Design review of a nanobody against the toxin RelE

The target was the addiction module toxin RelE from the Parcubacteria group, with this sequence: MEIRNFSTDVDKFLESLEEITRSKVSKVLHMLIMVGNEIEMPYSKSLGGGLFELRISGKVPIRIIYCFHENCAILLHAFAKKTDRIAKRELDLAKRRQTAIS

The starting nanobody, numbered sequentially along its chain and not by an antibody scheme, was: QLQLVETGGGLVKPGGSLRLSCVVSYFGILFYAMAWVRQAPGKELEWVSSISVLGGSTYYEDSVKGRFTISTDNAKNTLYLQMSSLKPEDTAVYYCAKVTTFDIRDPSGLDHWGQGTQVTVSS

Co-folded model of the target and the binder:
Amino acid sequence: MEIRNFSTDVDKFLESLEEITRSKVSKVLHMLIMVGNEIEMPYSKSLGGGLFELRISGKVPIRIIYCFHENCAILLHAFAKKTDRIAKRELDLAKRRQTAIS
Amino acid sequence: QLQLVETGGGLVKPGGSLRLSCVVSYFGILFYAMAWVRQAPGKELEWVSSISVLGGSTYYEDSVKGRFTISTDNAKNTLYLQMSSLKPEDTAVYYCAKVTTFDIRDPSGLDHWGQGTQVTVSS
């Protein structure tokens, strides 16, 4: 499985993280590369509608919403999770971006 | 802000080898794809090679496949292009660039170009 960013705001966010957090994100992304669409909890969760959530634990939890497209995992939106639930605006952005690549 | 510097070009005879380097400043290179492109005198930009996020996949233009190898060293924030079996047709200025879209082979989606490094393959 190959990983691609939808746009540069995704990679800029991930590159801005502390070294320890970047290392954790890298490990989860490597898991997605190796396992592909069979990745599951605790690393990934389905959000429905072809959207998925990578889950990076830590002091500030990181979430990456992604979809599968043409044998690639497209990272649609990355953010720090402030609450136990994904805010509607984060999910809405990911939905709009998913539509743009189809 | 992101800056890229290409080095390693030079004059080499046909059949020779060169290793190009692209040092990236201000940000790591861990979470985005990168590409090499080239431009020969009087020609359009030509996509040469791309490497995906975390080095998951590598891609090559048909004319360089089997001769060129793209790689990264994330600890050094450096992208490489190992060129071997060089031909006069490989003569060009080589640029590295950041891929900013999900289509990692499209030159229109490239950003933050370096100054380029000249590769000349001649007898």

All structures and binding outcomes here came from prediction, and none was measured.

The first mutant was F31N, in the binder's CDR1. F31 lay against target L14, E15, R22, V25, S26 and L29, and made backbone hydrogen bonds to N5 and E15. With F31N, the binder was predicted to hold the target far less firmly, so the starting design remained the incumbent. The mutant could not be placed reliably on RelE. A small polar amide was probably a poor substitute for a ring that covered several nonpolar side chains.

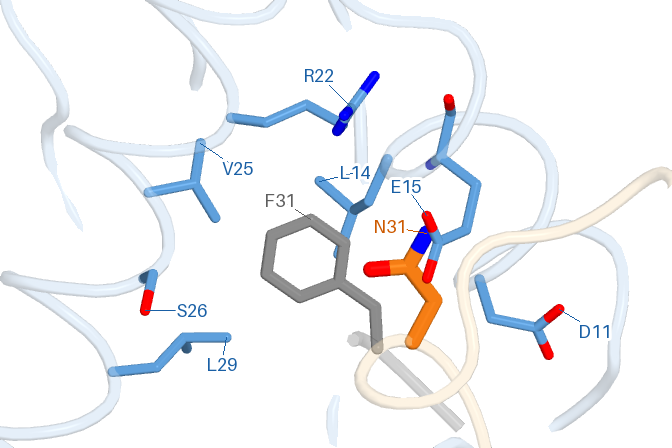
F31N overlaid on the incumbent's pose near target L14, E15, R22, V25 and L29, with the old side chain gray, the new one orange and target residues blue. Here and below, any dashes link polar atoms that lie close in one sampled model; a bond that most other predictions lack is treated as absent in the text.

F102M changed a CDR3 residue that rested on target F6, I74 and I101, with a backbone hydrogen bond to R4 and another to the backbone of N5. The mutation was a predicted gain for binding, and this mutant became the incumbent. M102 kept all three nonpolar contacts and the bond to R4, though the bond to N5 was gone. Flexible methionine may have fitted this hydrophobic patch more comfortably than a rigid ring, but the contacts alone did not explain the gain.

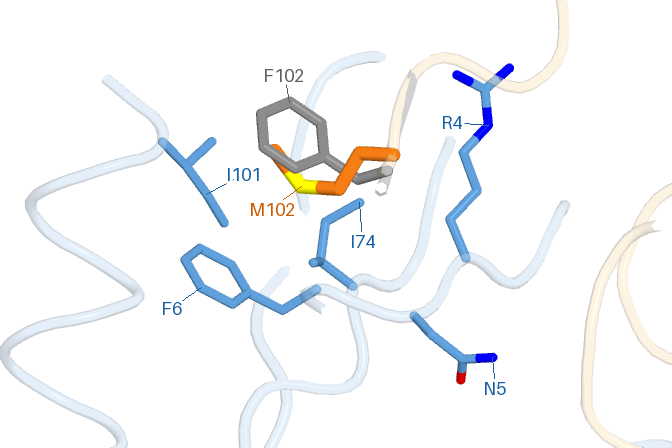
F102M beside target R4, N5, F6, I74 and I101.

G28P put proline in place of a CDR1 glycine that only grazed target E15. It greatly weakened predicted binding and was dropped. No dependable complex emerged. With so little direct contact at stake, the likely cause was loop shape, since glycine allows backbone angles that proline forbids and this loop had to present binder L30 and F31 to the target.

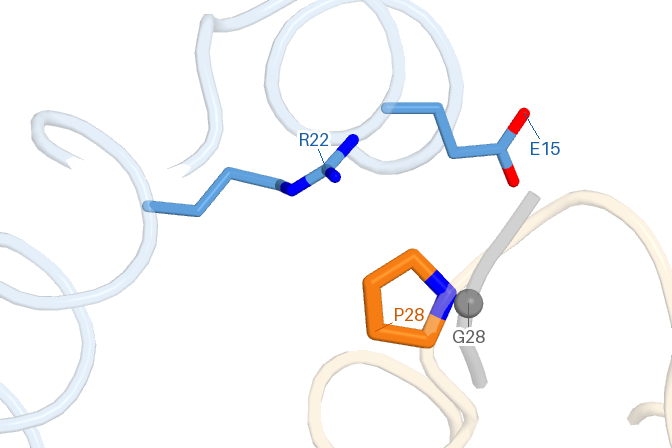
G28P with target E15 and R22.

L54N altered the CDR2 leucine that sat against L29, H30 and I33 on a target helix. The prediction flagged it as probably far looser than the incumbent, and leucine stayed. The mutant had no well-defined position on RelE. Asparagine is close to leucine in size, which suggested that the trouble lay in pressing a polar group against a largely hydrophobic helix face.

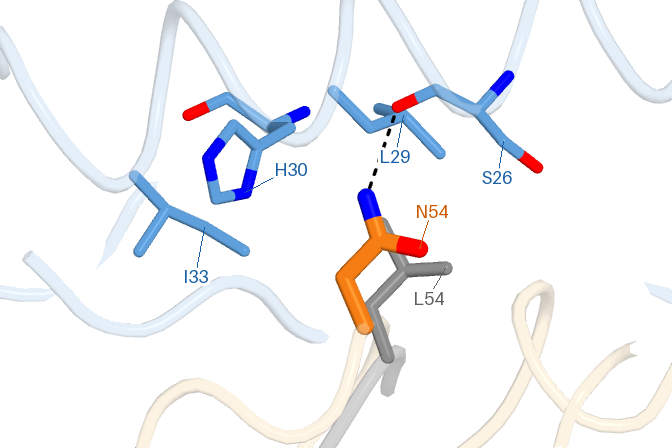
L54N facing target S26, L29, H30 and I33.

F27N replaced a CDR1 phenylalanine that leaned on target E15. It came out as a large computed regression from the incumbent and was not kept. The modelled complex was too uncertain to read for contacts. The ring's modest contact with RelE hardly accounted for such a loss, so it may also have supported the fold of CDR1.

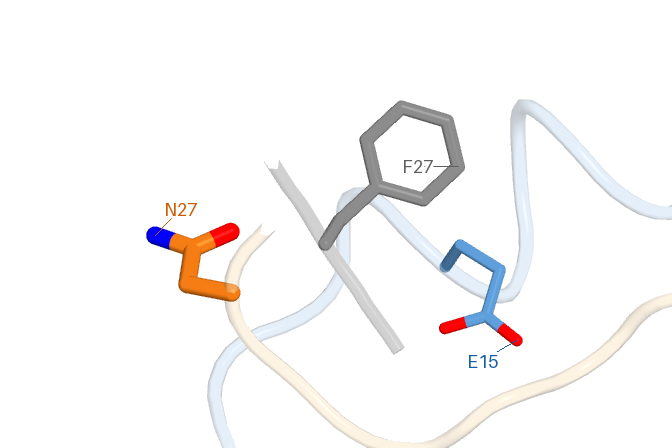
F27N overlaid on the incumbent's pose beside target E15.

K98R exchanged one positive side chain for another at the base of CDR3, where K98 formed a hydrogen bond to target T8 and a salt bridge with D11. With K98R, the binder was expected to hold the target much less firmly, and lysine was retained. R98 made no consistent contact with RelE. The damage also reached CDR1, where L30 and F31 lost their backbone hydrogen bonds to target E15 and F31 no longer lay against it. Charge alone was evidently not enough, and the longer, broader arginine probably could not fit where lysine had.

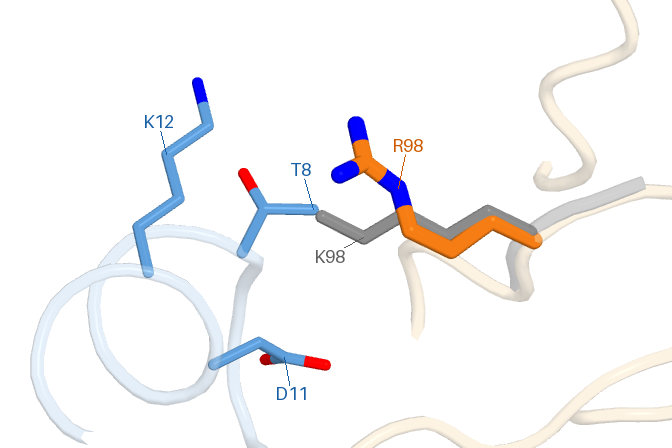
K98R near target T8, D11 and K12.

F31K put lysine in place of the CDR1 ring that nestled among target L14, V25, L29 and their neighbors. This was a heavy loss for predicted binding, and the incumbent stood. No credible binding arrangement was found. Lysine's hydrocarbon stem lacks the breadth of a ring, and its charge was probably costly to bury in a partly nonpolar site bordered by target R22.

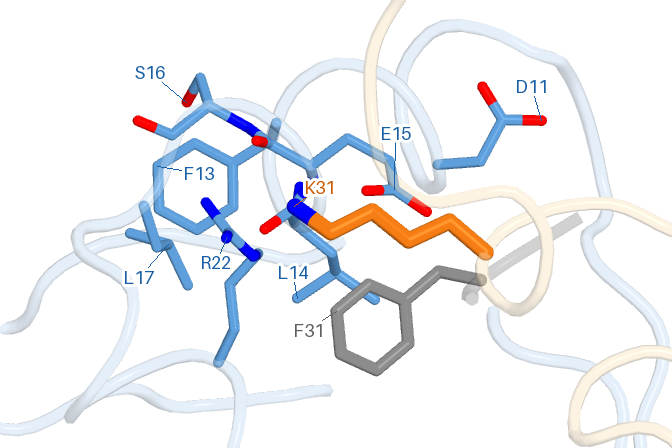
F31K overlaid on the incumbent's pose near target D11, L14, E15, L17 and R22.

Y32T shortened the next CDR1 residue, a tyrosine that lay across target D11 and E15. It strengthened predicted binding and joined F102M in the incumbent. T32 gave up the tyrosine's packing and formed a hydrogen bond to D11. This acidic stretch of helix seemed better served by a short, well-placed hydroxyl than by a bulky ring.

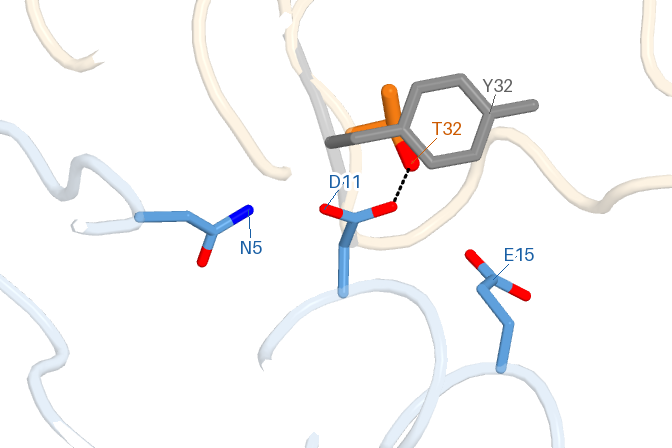
Y32T with target N5, D11 and E15.

F31P changed both the side chain that covered target L14, V25 and L29 and the backbone that bonded to N5 and E15. It was flagged as probably far looser than the incumbent in the prediction and was set aside. The mutant's placement on RelE was unreliable. Proline is nonpolar, but it is short, restricts the backbone and has no amide hydrogen to donate, so it likely compromised packing and hydrogen bonding together.

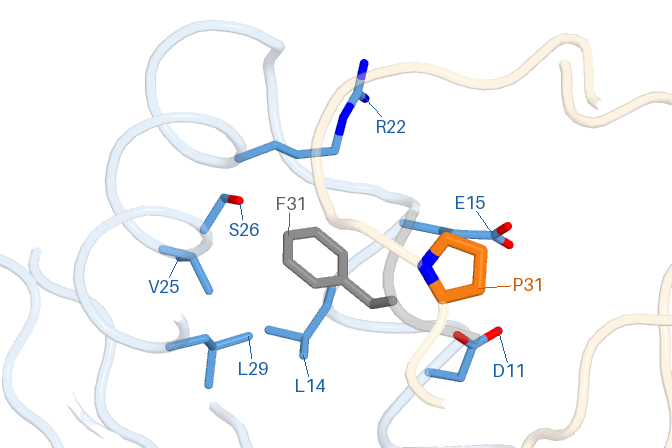
F31P among target L14, E15, R22, V25, S26 and L29.

P107L changed a CDR3 proline that had no lasting contact with the target. The computed result was essentially no change from the incumbent, which kept its proline. L107 did not engage RelE either, so the added hydrophobic surface presumably had nothing on the target to cover.

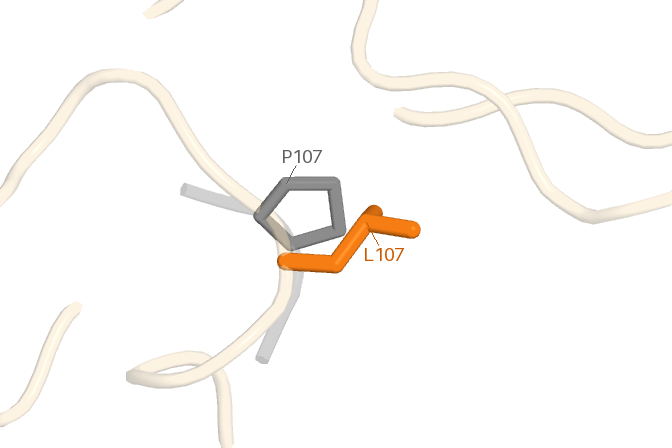
P107L, with no target residue close enough to be drawn.

T101D introduced a negative charge at a CDR3 threonine that just brushed target N5. With T101D, the modelled binder held the target far less firmly, and the mutation was discarded. There was no trustworthy complex to inspect, and the faint original contact did not explain the loss. One possibility was that aspartate disturbed the segment carrying binder T100 and M102, both of which touched RelE.

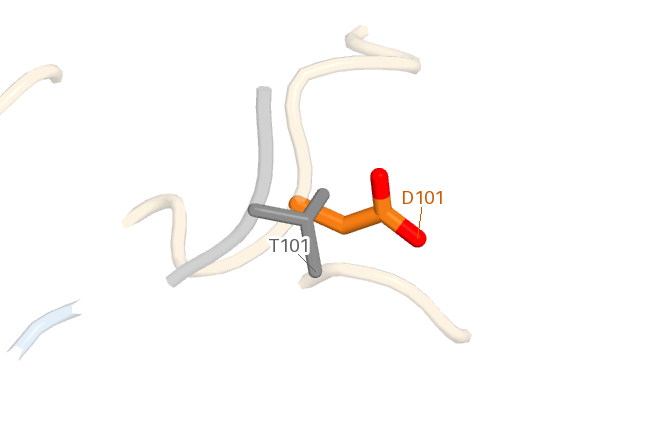
T101D overlaid on the incumbent's pose, with no target residue close enough to be drawn.

D103G removed the side chain of a CDR3 aspartate in marginal contact with target R4. It was a large predicted loss for binding, so aspartate stayed. The prediction did not settle on a bound arrangement. Glycine may have loosened the loop between binder M102 and I104, or the negative charge near target R4 may have mattered more than the slight contact implied.

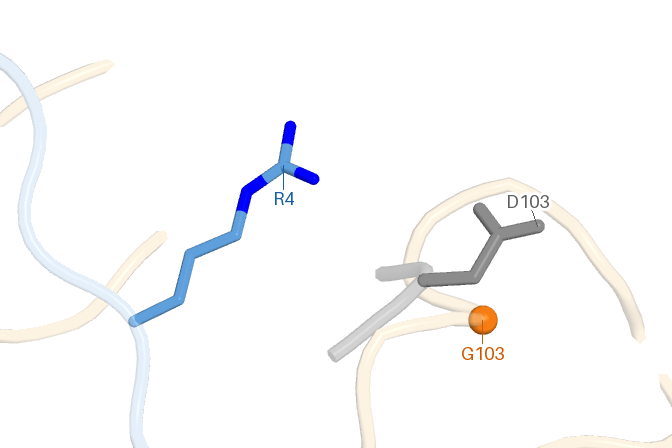
D103G beside target R4.

G56A added a methyl group to a CDR2 glycine that scarcely reached target I33. It strengthened modelled binding and was carried forward with Y32T and F102M. A56 now rested against I33, which binder L54 also touched. The methyl probably filled a small gap and extended the hydrophobic contact along that helix.

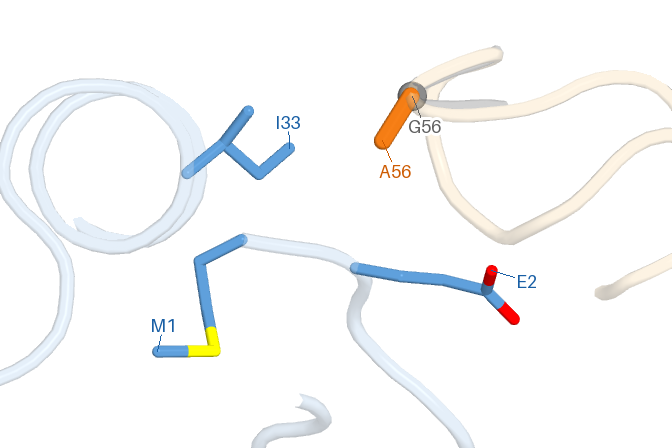
G56A with target M1, E2 and I33.

P107L was then tried on the Y32T/G56A/F102M incumbent, in which the proline still had no regular partner on the target. Its predicted binding was probably indistinguishable from the incumbent's, and it was not adopted. Leucine again formed no persistent contact, consistent with a position outside the interface.

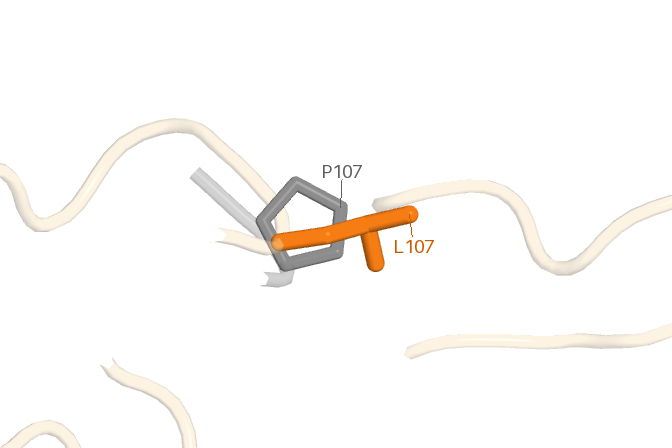
P107L in close-up, with no target residue near enough to appear.

G109S gave a small polar side chain to a CDR3 glycine that did not consistently touch RelE. The computed outcome was about level with the incumbent, so glycine remained. S109 likewise found no steady partner on the target, and this part of the loop apparently had room for it.

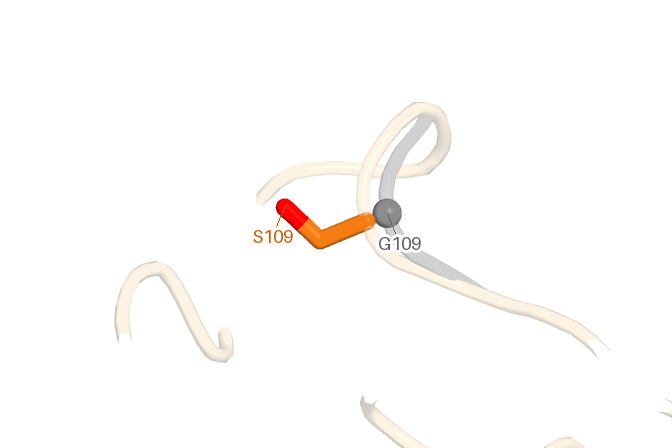
G109S, with no target residue within drawing distance.

K98Y placed an aromatic residue where the binder's lysine bonded to target T8 and paired with D11. With K98Y, the binder was predicted to hold the target much less firmly, and the incumbent was unchanged. The mutant could not be positioned with any certainty. Tyrosine is bulky and cannot form the salt bridge. Taken with K98R, this suggested that the site needed both the charge and the slender shape of lysine.

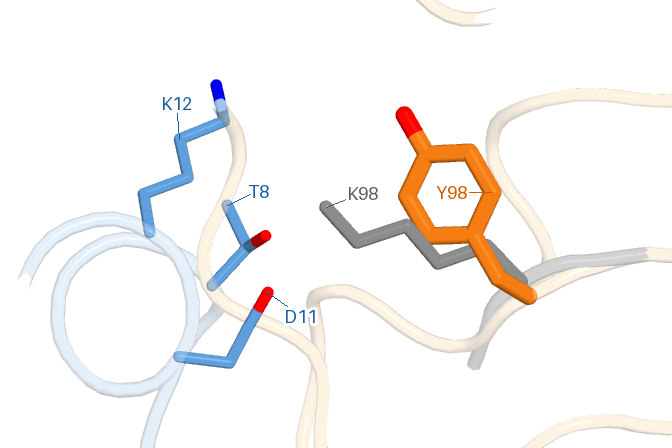
K98Y overlaid on the incumbent's pose near target T8, D11 and K12.

L54T put a shorter, beta-branched residue in place of the CDR2 leucine that covered target L29, H30 and I33. It was a severe loss for predicted binding and went no further. No convincing complex was obtained. Like asparagine at this position, threonine probably offered the helix too much polarity and too little nonpolar surface.

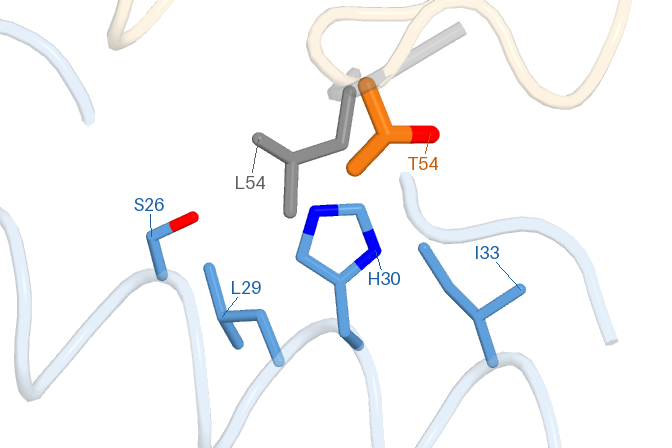
L54T overlaid on the incumbent's pose beside target S26, L29, H30 and I33.

F31D substituted an acid for the CDR1 ring that contacted target L14, E15, R22, V25, S26 and L29. It sharply weakened predicted binding and was rejected. The binder adopted a different pose, in which D31 lay against target I3 and had none of the ring's contacts. Repulsion from target E15 may have contributed, but neutral, positive and proline replacements had also fared badly, so the likeliest common cause was loss of the large hydrophobic ring.

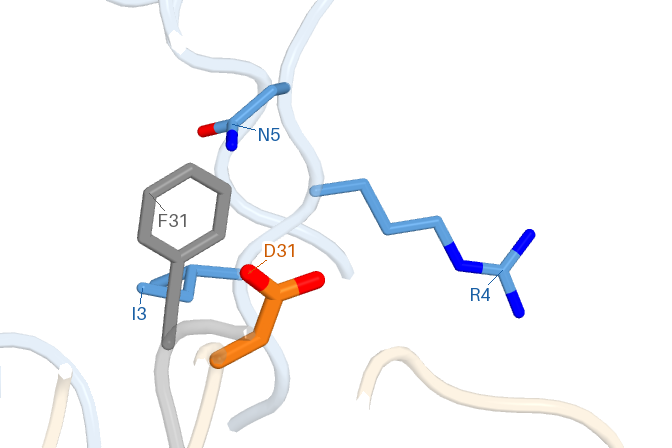
F31D near target I3, R4 and N5, with the incumbent overlaid on the mutant's pose.

The best design overall was Y32T/G56A/F102M. Its predicted binding was far better than that of the starting design, and its interface was modelled with confidence. Its sequence was: QLQLVETGGGLVKPGGSLRLSCVVSYFGILFTAMAWVRQAPGKELEWVSSISVLGASTYYEDSVKGRFTISTDNAKNTLYLQMSSLKPEDTAVYYCAKVTTMDIRDPSGLDHWGQGTQVTVSS

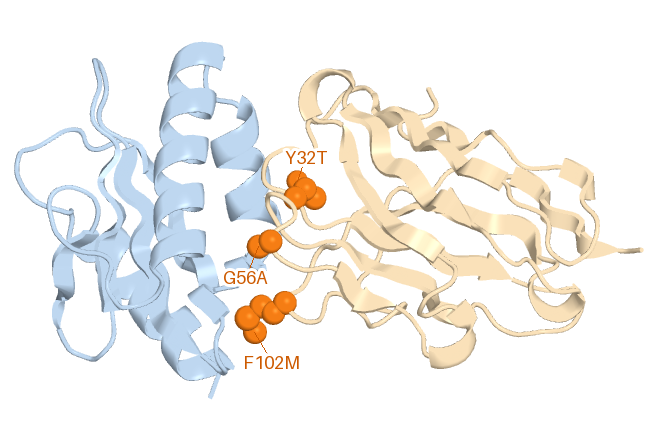
The whole final complex, with the target pale blue, the binder pale orange and the side chains changed by Y32T/G56A/F102M as orange spheres.

Taken together, the predictions favored a binder that brought a hydrophobic side chain to RelE from each CDR. These were phenylalanine at binder position 31 against target L14, V25 and L29, leucine at 54 against L29, H30 and I33, and methionine in preference to phenylalanine at 102 against F6, I74 and I101. A small nonpolar residue, alanine, at binder position 56 extended the cover over target I33.

Around the target's acidic helix, the predictions favored closely fitted polar groups: lysine at binder position 98 for target T8 and D11, threonine at 32 for D11, and the backbone of binder L30 and F31 for E15. Binder S52, S57 and Y59 met target E2, while binder V53, T100 and I104 met target I3, T8 and R4 respectively, but these positions were never varied and their preferences remained unknown.

The predictions argued against polar or charged residues at binder positions 31 and 54, bulkier residues at 98, and proline at 28 or 31. They also favored keeping binder F27, G28, T101 and D103, whose light contact with the target did not make them safe to change. Positions 107 and 109 tolerated the substitutions tried but offered no predicted gain.